# Shaping a minibinder against a Desulfuromonas peptidase MA-like domain

A tyrosine stands out on one helix of this site, sharing the helical face with small nonpolar side chains and a glutamine, with charged residues toward either end. Just before the helix runs a loop bearing a phenylalanine and two consecutive prolines. The target is a peptidase MA-like domain-containing protein from Desulfuromonas, possibly a single domain of it, and the binder is a 67-residue miniprotein.

Target sequence: MMRAARLALATLLCVALATNAFGLELKTRFATVEYERPEDLRTFNKKLRLGSFSFLFGKRNQLTVEEEVGSKVDKLNGRVQEILEMFPRRLRYKIVLVPSRGEVQQVYRRQYGTNVDFIAFYAPETDTVYVSVSDIKLTVLAHELAHVVINHYFENAPPVKIHEVLAQYVEAQMEL

Starting binder: MERYEFESEEDRKLFIELFAEAMKKYRKLASDIDDSEEQEKMFKDYFETALEYIDEGSIEEFKEFLK

Backbone model:
């Protein structure tokens, strides 16, 4: 019974681990998670606290870190889709884990030329969410996943203001 | 992207409630439209109008718009 449920969960999670000269990769059903050190993935997993969202995940006591992260990320995306009532067909995107807020800010400045105080952001040009593992929270990740979902749902993205209002709506729904 | 700023926690809570109702009404209005381009246009028009009311700081007018 528990072994069968564990096997069923594992078969639903398409996990492929690959290494390259610059980092590690975790492939999930909907996301590719890129990170430099195994500790970054461990810290990311720890920061994604389920809280009231835990009813969607069931028991987690026998998963690897990779399996747990993959399940959390994909189910969080699914919850974001449900909240927005937007269901993009071929949803595939990237998450890049960096150690700290400073590195997120450096990436943002390199891409957009301005200084910001973000712990995460979505870059639609590369379909990538950048995340500070030391600062991330589940609601902040959900906010960025809203941008991913909206960008994949509409052929022409809504105005930036509507995009942001919807992302804040998702964030607020995750707090309930 | 720039975050939308609320003047108070009460305004934030009210905003969440109003957008939940707005999403319900959007789904009702869109449920009979099969064309994805038409649905997208309706979404943009409806929520752009709703955001105009919020930007003006008239929560009561936004509530009336949702009726």
């Amino acid at each position: 019974m528990m072994r069968a449920a564990r096997l069923a969960l594992a078969t639903l999670l398409c996990v492929a681990l690959a290494t390259n000269a610059f980092g590690l990769e975790l492939k999930t059903r909907f996301a590719t998670v890129e990170y430099e050190r195994p500790e970054d993935l461990r810290t990311f997993n720890k920061k994604l606290r389920l809280g009231s969202f835990s009813f969607l995940f069931g028991k987690r006591n026998q998963l690897t870190v990779e399996e747990e992260v993959g399940s959390k990320v994909d189910k969080l995306n699914g919850r974001v889709q449900e909240i927005l009532e937007m269901f993009p067909r071929r949803l595939r995107y990237k998450i890049v884990l960096v150690p700290s807020r400073g590195e997120v800010q450096q990436v943002y400045r390199r891409q957009y030329g301005t200084n910001v105080d973000f712990i995460a952001f979505y870059a639609p040009e590369t379909d990538t969410v950048y995340v500070s593992v030391s600062d991330i929270k589940l609601t902040v990740l959900a906010h960025e996943l809203a941008h991913v979902v909206i960008n994949h749902y509409f052929e022409n993205a809504p105005p930036v203001k509507i995009h942001e209002v919807l992302a804040q709506y998702v964030e607020a729904q995750m707090e309930l | 992207m720039e975050r939308y700023e609320f003047e108070s926690e009460e305004d934030r809570k009210l905003f969440i409630e109003l957008f939940a109702e707005a999403m319900k009404k959007y789904r009702k209005l869109a449920s009979d439209i099969d064309d994805s381009e038409e649905q997208e246009k309706m979404f943009k028009d409806y929520f752009e109008t709703a955001l105009e009311y919020i930007d003006e700081g008239s929560i009561e007018e936004f509530k009336e718009f949702l009726k």

Every structure and effect described here is a computed prediction, and none has been confirmed by experiment.

In the starting model, the binder's N-terminal loop and first helix lie against the target helix that runs from Lys161 to Glu175 and carries the tyrosine, Tyr169. The binder's second helix covers the near end of that helix and the preceding loop, Phe154 to Pro159. Each variant is compared with the parent sequence, meaning the best design up to that point.

## The face of the target helix

The first substitution is I16F, in the binder's first helix, where Ile16 rests against the target's Ala172 alone. Predicted affinity rises sharply, and the variant becomes the parent sequence. Phe16 keeps the contact with Ala172 and extends it to Gln168 and Tyr169. An alanine leaves room above a helix surface, and the ring probably fills that room more completely than isoleucine can. Elsewhere, the binder's Arg27 gains a hydrogen bond to the backbone of the target's Glu85, while the binder's Glu9 comes close to the like-charged Glu175.

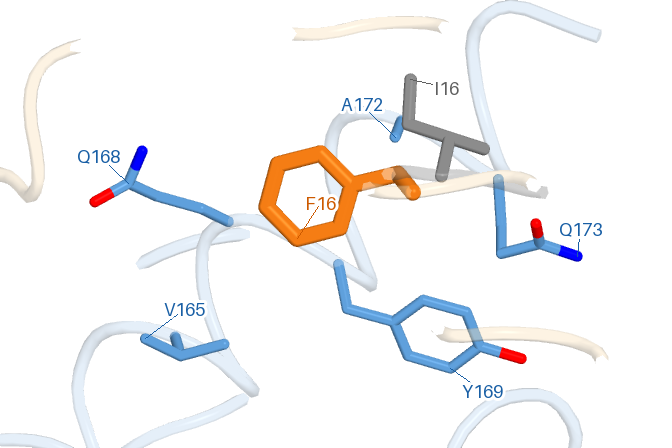
I16F beside the target's Gln168, Tyr169 and Ala172, with the old side chain in gray, the new one in orange and target residues in blue. In every panel, a dashed line is a polar contact in that particular model; the description keeps to bonds found in a majority of the models.

L51A shortens a leucine in the binder's second helix that lies against the target's Lys161, Ile162 and Val165. This variant scores far below the parent, so Leu51 stays. Alanine reaches only Ile162, and the binder's Glu40 also loses a hydrogen bond to the backbone of the target's Asn156. A lone methyl group is likely too small to cover this largely nonpolar patch.

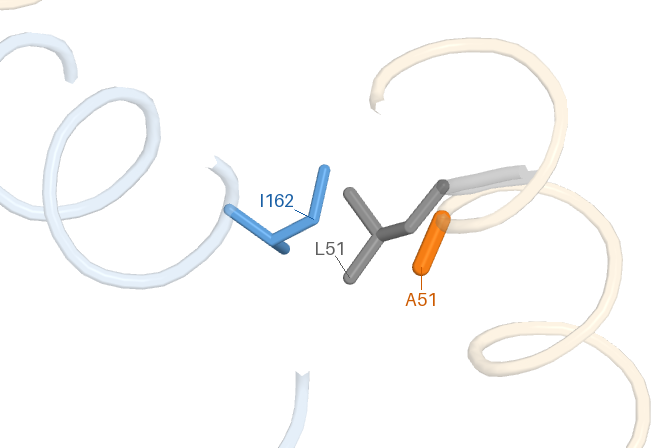
L51A next to the target's Ile162, with the old binder superimposed on the new pose.

## The periphery and the Phe154 loop

In the binder's N-terminal loop, E2D replaces a glutamate that only grazes the target's Glu164. The predicted effect is neutral, and the substitution is not kept. Aspartate has the same charge and the same marginal contact, so the interface has little to notice.

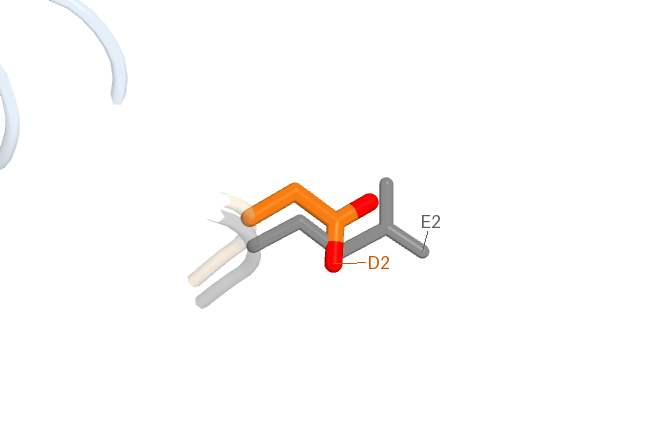
E2D in the binder's N-terminal loop, with no target residue near enough to be shown.

E40V alters the binder's second helix where it meets the target loop. Glu40 lies against the target's Phe154 and hydrogen-bonds to the backbone of Glu155 and Asn156. The variant is predicted to bind much worse and is dropped. Valine merely brushes Asn156, Ala157 and Pro158. Backbone groups in a loop often lack the internal partners they would have in a helix, and a carboxylate can accept hydrogen bonds from their free amides. Valine has no such ability, which probably accounts for much of the loss.

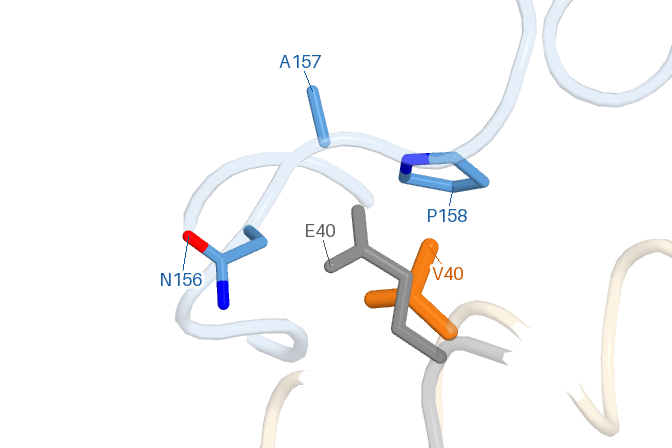
E40V beside the target's Asn156, Ala157 and Pro158, with the old binder superimposed on the new pose.

Y26F removes the hydroxyl from a tyrosine in the binder's first helix that has no consistent contact with the target. Predicted affinity is essentially unchanged, and Tyr26 remains. Phenylalanine stays clear of the target too. The binder's Lys44 picks up a contact with the target's Phe154 in this model, without evident benefit.

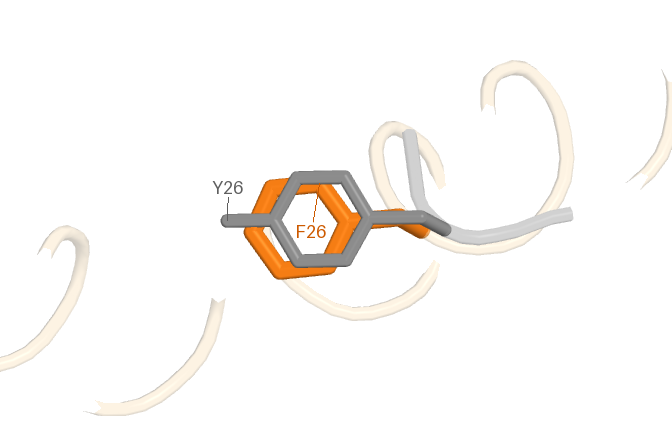
Y26F in the binder's first helix, with no target residue close enough to appear.

K44F lies one helical turn beyond the binder's Glu40, at a lysine that in the parent only skims the target's Pro159 and Ile162. The variant scores above the parent and takes its place, carrying both Phe16 and Phe44. The new ring settles against the target's Phe154, Asn156, Ala157, Pro158 and Pro159. Proline rings make good partners for aromatic side chains, and the likely gain comes from laying a broad, rigid surface over a stretch of loop that the flexible lysine hardly uses.

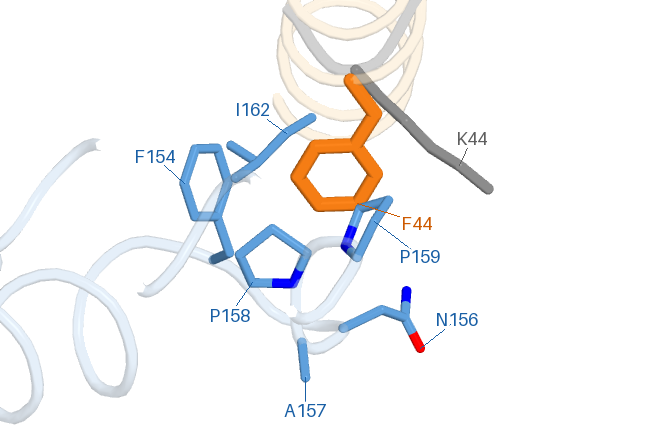
K44F among the target's Phe154, Asn156, Ala157, Pro158, Pro159 and Ile162.

## Around Gln168 and the edge of the loop

F16Y adds a hydroxyl to the binder ring that sits on the target's Gln168, Tyr169 and Ala172. The predicted effect is negative, and the parent keeps Phe16. Tyrosine touches the same residues and even forms a hydrogen bond to Gln168, while the binder's Glu9 no longer sits near the target's Glu175. Both changes look helpful, so the contacts do not explain the result. One possibility is that the hydroxyl gives up more in leaving water than the new bond repays.

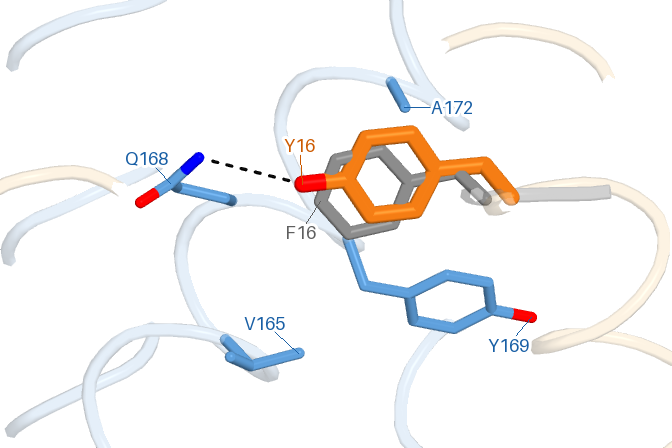
F16Y against the target's Val165, Gln168, Tyr169 and Ala172.

Back in the binder's N-terminal loop, Y4I replaces a tyrosine that touches the target's Lys161 and Val165 and makes a backbone hydrogen bond with Gln168. It scores level with the parent and is set aside. Isoleucine preserves all of these interactions. The hydrogen bond does not involve the side chain at position 4, and an aliphatic group apparently covers the surface as well as the ring does.

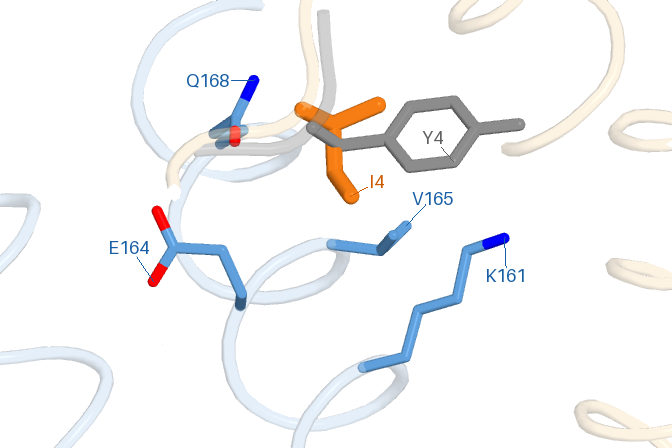
Y4I near the target's Lys161, Glu164, Val165 and Gln168.

E37K reverses a charge in the binder's second helix, at a glutamate with no lasting target contact. The variant is predicted to bind about as well as the parent, which is retained. Lys37 comes just within reach of the target's Glu155. The charges are complementary, but such a glancing approach, probably well solvated, seems to be worth little.

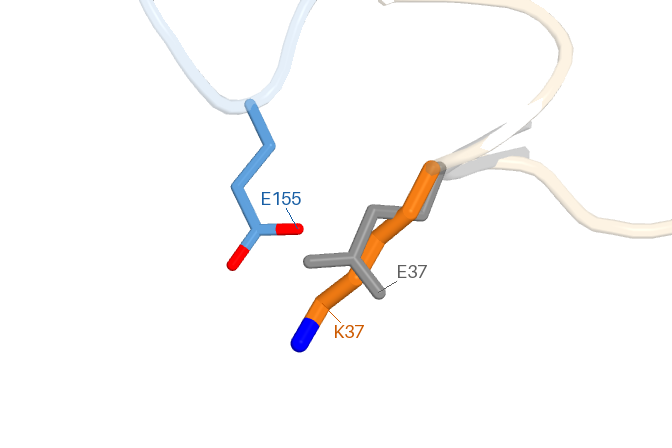
E37K and the target's Glu155.

F16N puts a small polar amide in place of the binder ring spanning the target's Gln168, Tyr169 and Ala172. Predicted affinity falls steeply, and Phe16 is kept. Asparagine touches only Ala172, much as the original isoleucine does. It probably leaves the neighboring surface uncovered while bringing a polar group to a spot better suited to hydrocarbon.

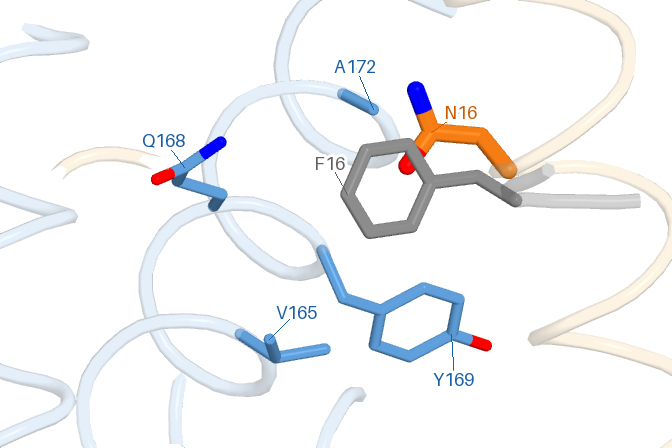
F16N facing the target's Val165, Gln168, Tyr169 and Ala172.

## The Lys161 end of the helix

The next variant pairs S36K with L51V, both in the binder's second helix. Ser36 makes no regular contact with the target, whereas Leu51 lies on its Lys161, Ile162 and Val165. Together they leave predicted affinity about where it was, and neither is carried forward. Lys36 only brushes the target's Glu155, and Val51 retains all of the leucine's partners. Set beside L51A, this suggests that a branched nonpolar side chain is enough at position 51, although the paired substitutions could mask each other's effects.

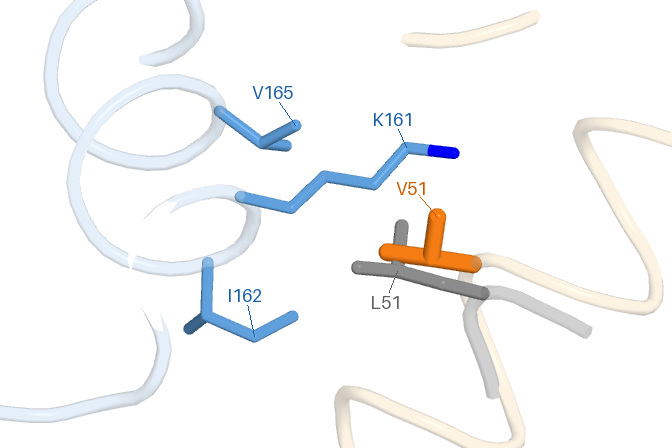
L51V against the target's Lys161, Ile162 and Val165.

Y4I now returns in combination with D55E. The binder's Tyr4 touches the target's Lys161 and Val165 and has its backbone bond to Gln168, while Asp55, in the second helix, forms a salt bridge with Lys161. The pair is predicted to bind better, and both substitutions enter the parent sequence. Ile4 lies against Lys161 and Gln168 with the backbone bond intact, Glu55 maintains the salt bridge, and the binder's Leu51 loses contact with Lys161.

Because Y4I alone is neutral on the same parent, the gain appears to need D55E, either by itself or in concert with Ile4. The longer glutamate may meet the lysine in a more comfortable geometry, but it is not tested separately.

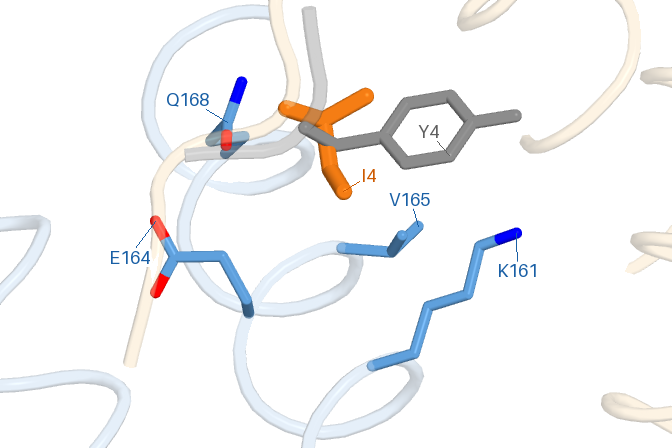
Y4I, one of the paired substitutions, near the target's Lys161, Glu164, Val165 and Gln168.

## Tyr169 and the loop backbone

M23L changes a methionine in the binder's first helix that leans on the target's Tyr169. The variant scores on a par with the parent, so Met23 stays. Leucine makes the same contact, and the two similarly sized nonpolar side chains seem interchangeable here. The binder's Met1 loses its contact with the target's His163, at no apparent net cost.

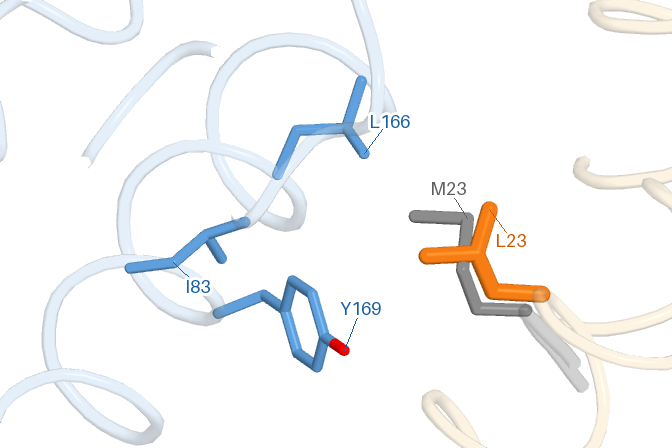
M23L near the target's Ile83, Leu166 and Tyr169.

F16W enlarges the binder ring lying over the target's Gln168, Tyr169 and Ala172. This variant scores below the parent and is not adopted. Tryptophan keeps those partners and adds Val165, but contacts shift elsewhere. The binder's Ile4 leaves Lys161 and its Met1 leaves His163, while its Leu51 and Glu55 gain packing against Lys161. The bulkier indole may nudge the binder into a slightly poorer seat. Since tyrosine also does worse, this site appears to suit the size and plain hydrocarbon character of phenylalanine.

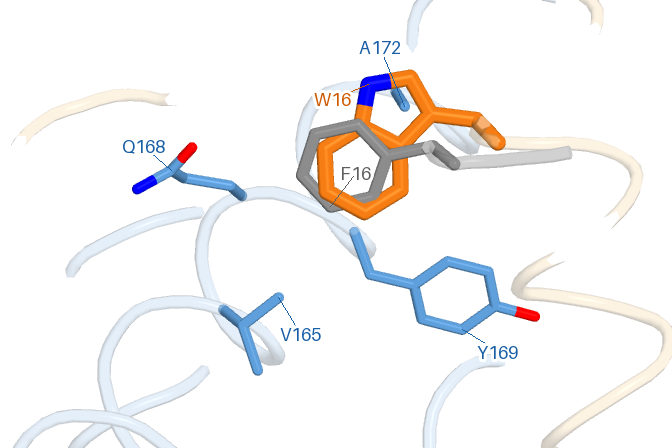
F16W over the target's Val165, Gln168, Tyr169 and Ala172.

E40I replaces the binder glutamate that, in the current parent, lies along the target's Phe154, Glu155 and Asn156, hydrogen-bonding to the backbone of the latter two and to the Asn156 side chain. The predicted effect is strongly negative, and Glu40 stays. Isoleucine holds on to Phe154 but makes none of the hydrogen bonds. The binder's Phe44 also loses the target's Ala157, and its Phe47 loses Ile162. Valine and isoleucine both fare badly here, which suggests that nonpolar packing cannot replace the polar anchor on this loop.

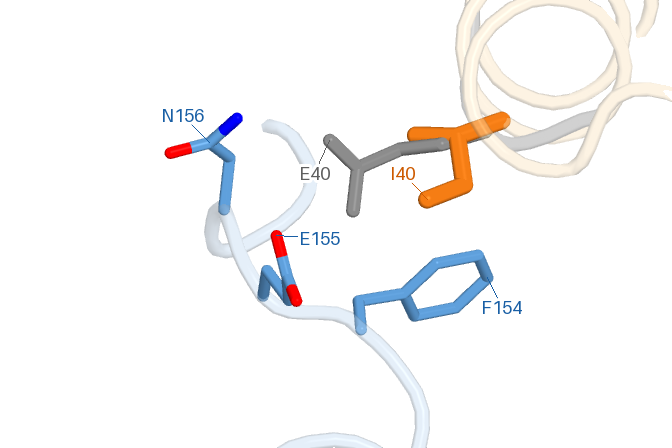
E40I beside the target's Phe154, Glu155 and Asn156.

## What the target wants from a binder

The best design carries Y4I, I16F, K44F and D55E. It scores far above the starting binder, and its interface is modelled with confidence.

Final binder: MERIEFESEEDRKLFFELFAEAMKKYRKLASDIDDSEEQEKMFFDYFETALEYIEEGSIEEFKEFLK

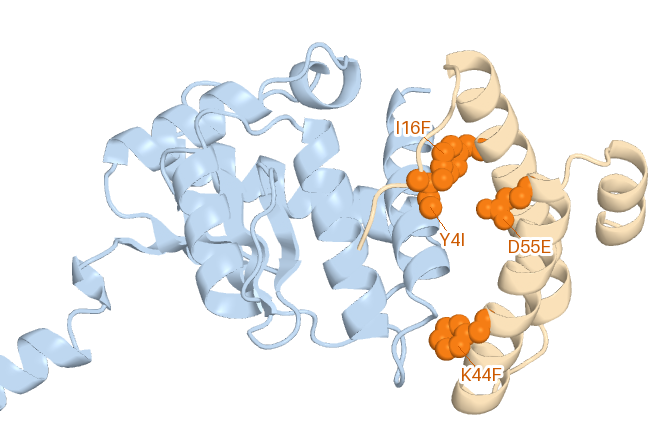
The whole final complex, with the target in pale blue, the binder in pale orange and the side chains that differ from the start as orange spheres.

The predictions favor phenylalanine at binder position 16, over the target's Gln168, Tyr169 and Ala172, and another at position 44, against Phe154 and the two prolines. They also favor glutamate at 40 to hydrogen-bond to the loop backbone, a branched nonpolar residue at 51 near Val165, and glutamate at 55 opposite Lys161, at least when paired with Ile4.

In the final model, the binder's Phe15, Phe19, Phe43 and Phe47 complete the nonpolar surface, and its Arg3, Arg12 and Arg27 form salt bridges with the target's Glu171, Glu175 and Glu85, respectively. None of these is varied, so their individual worth is unknown. The substitutions tried at binder positions 2, 23, 26, 36 and 37 bring no evident change.

The predictions argue against shrinking position 51 to alanine, against trading the carboxylate at 40 for an aliphatic side chain, and against making position 16 smaller, more polar or bulkier than phenylalanine, even when the replacement adds a contact or a hydrogen bond.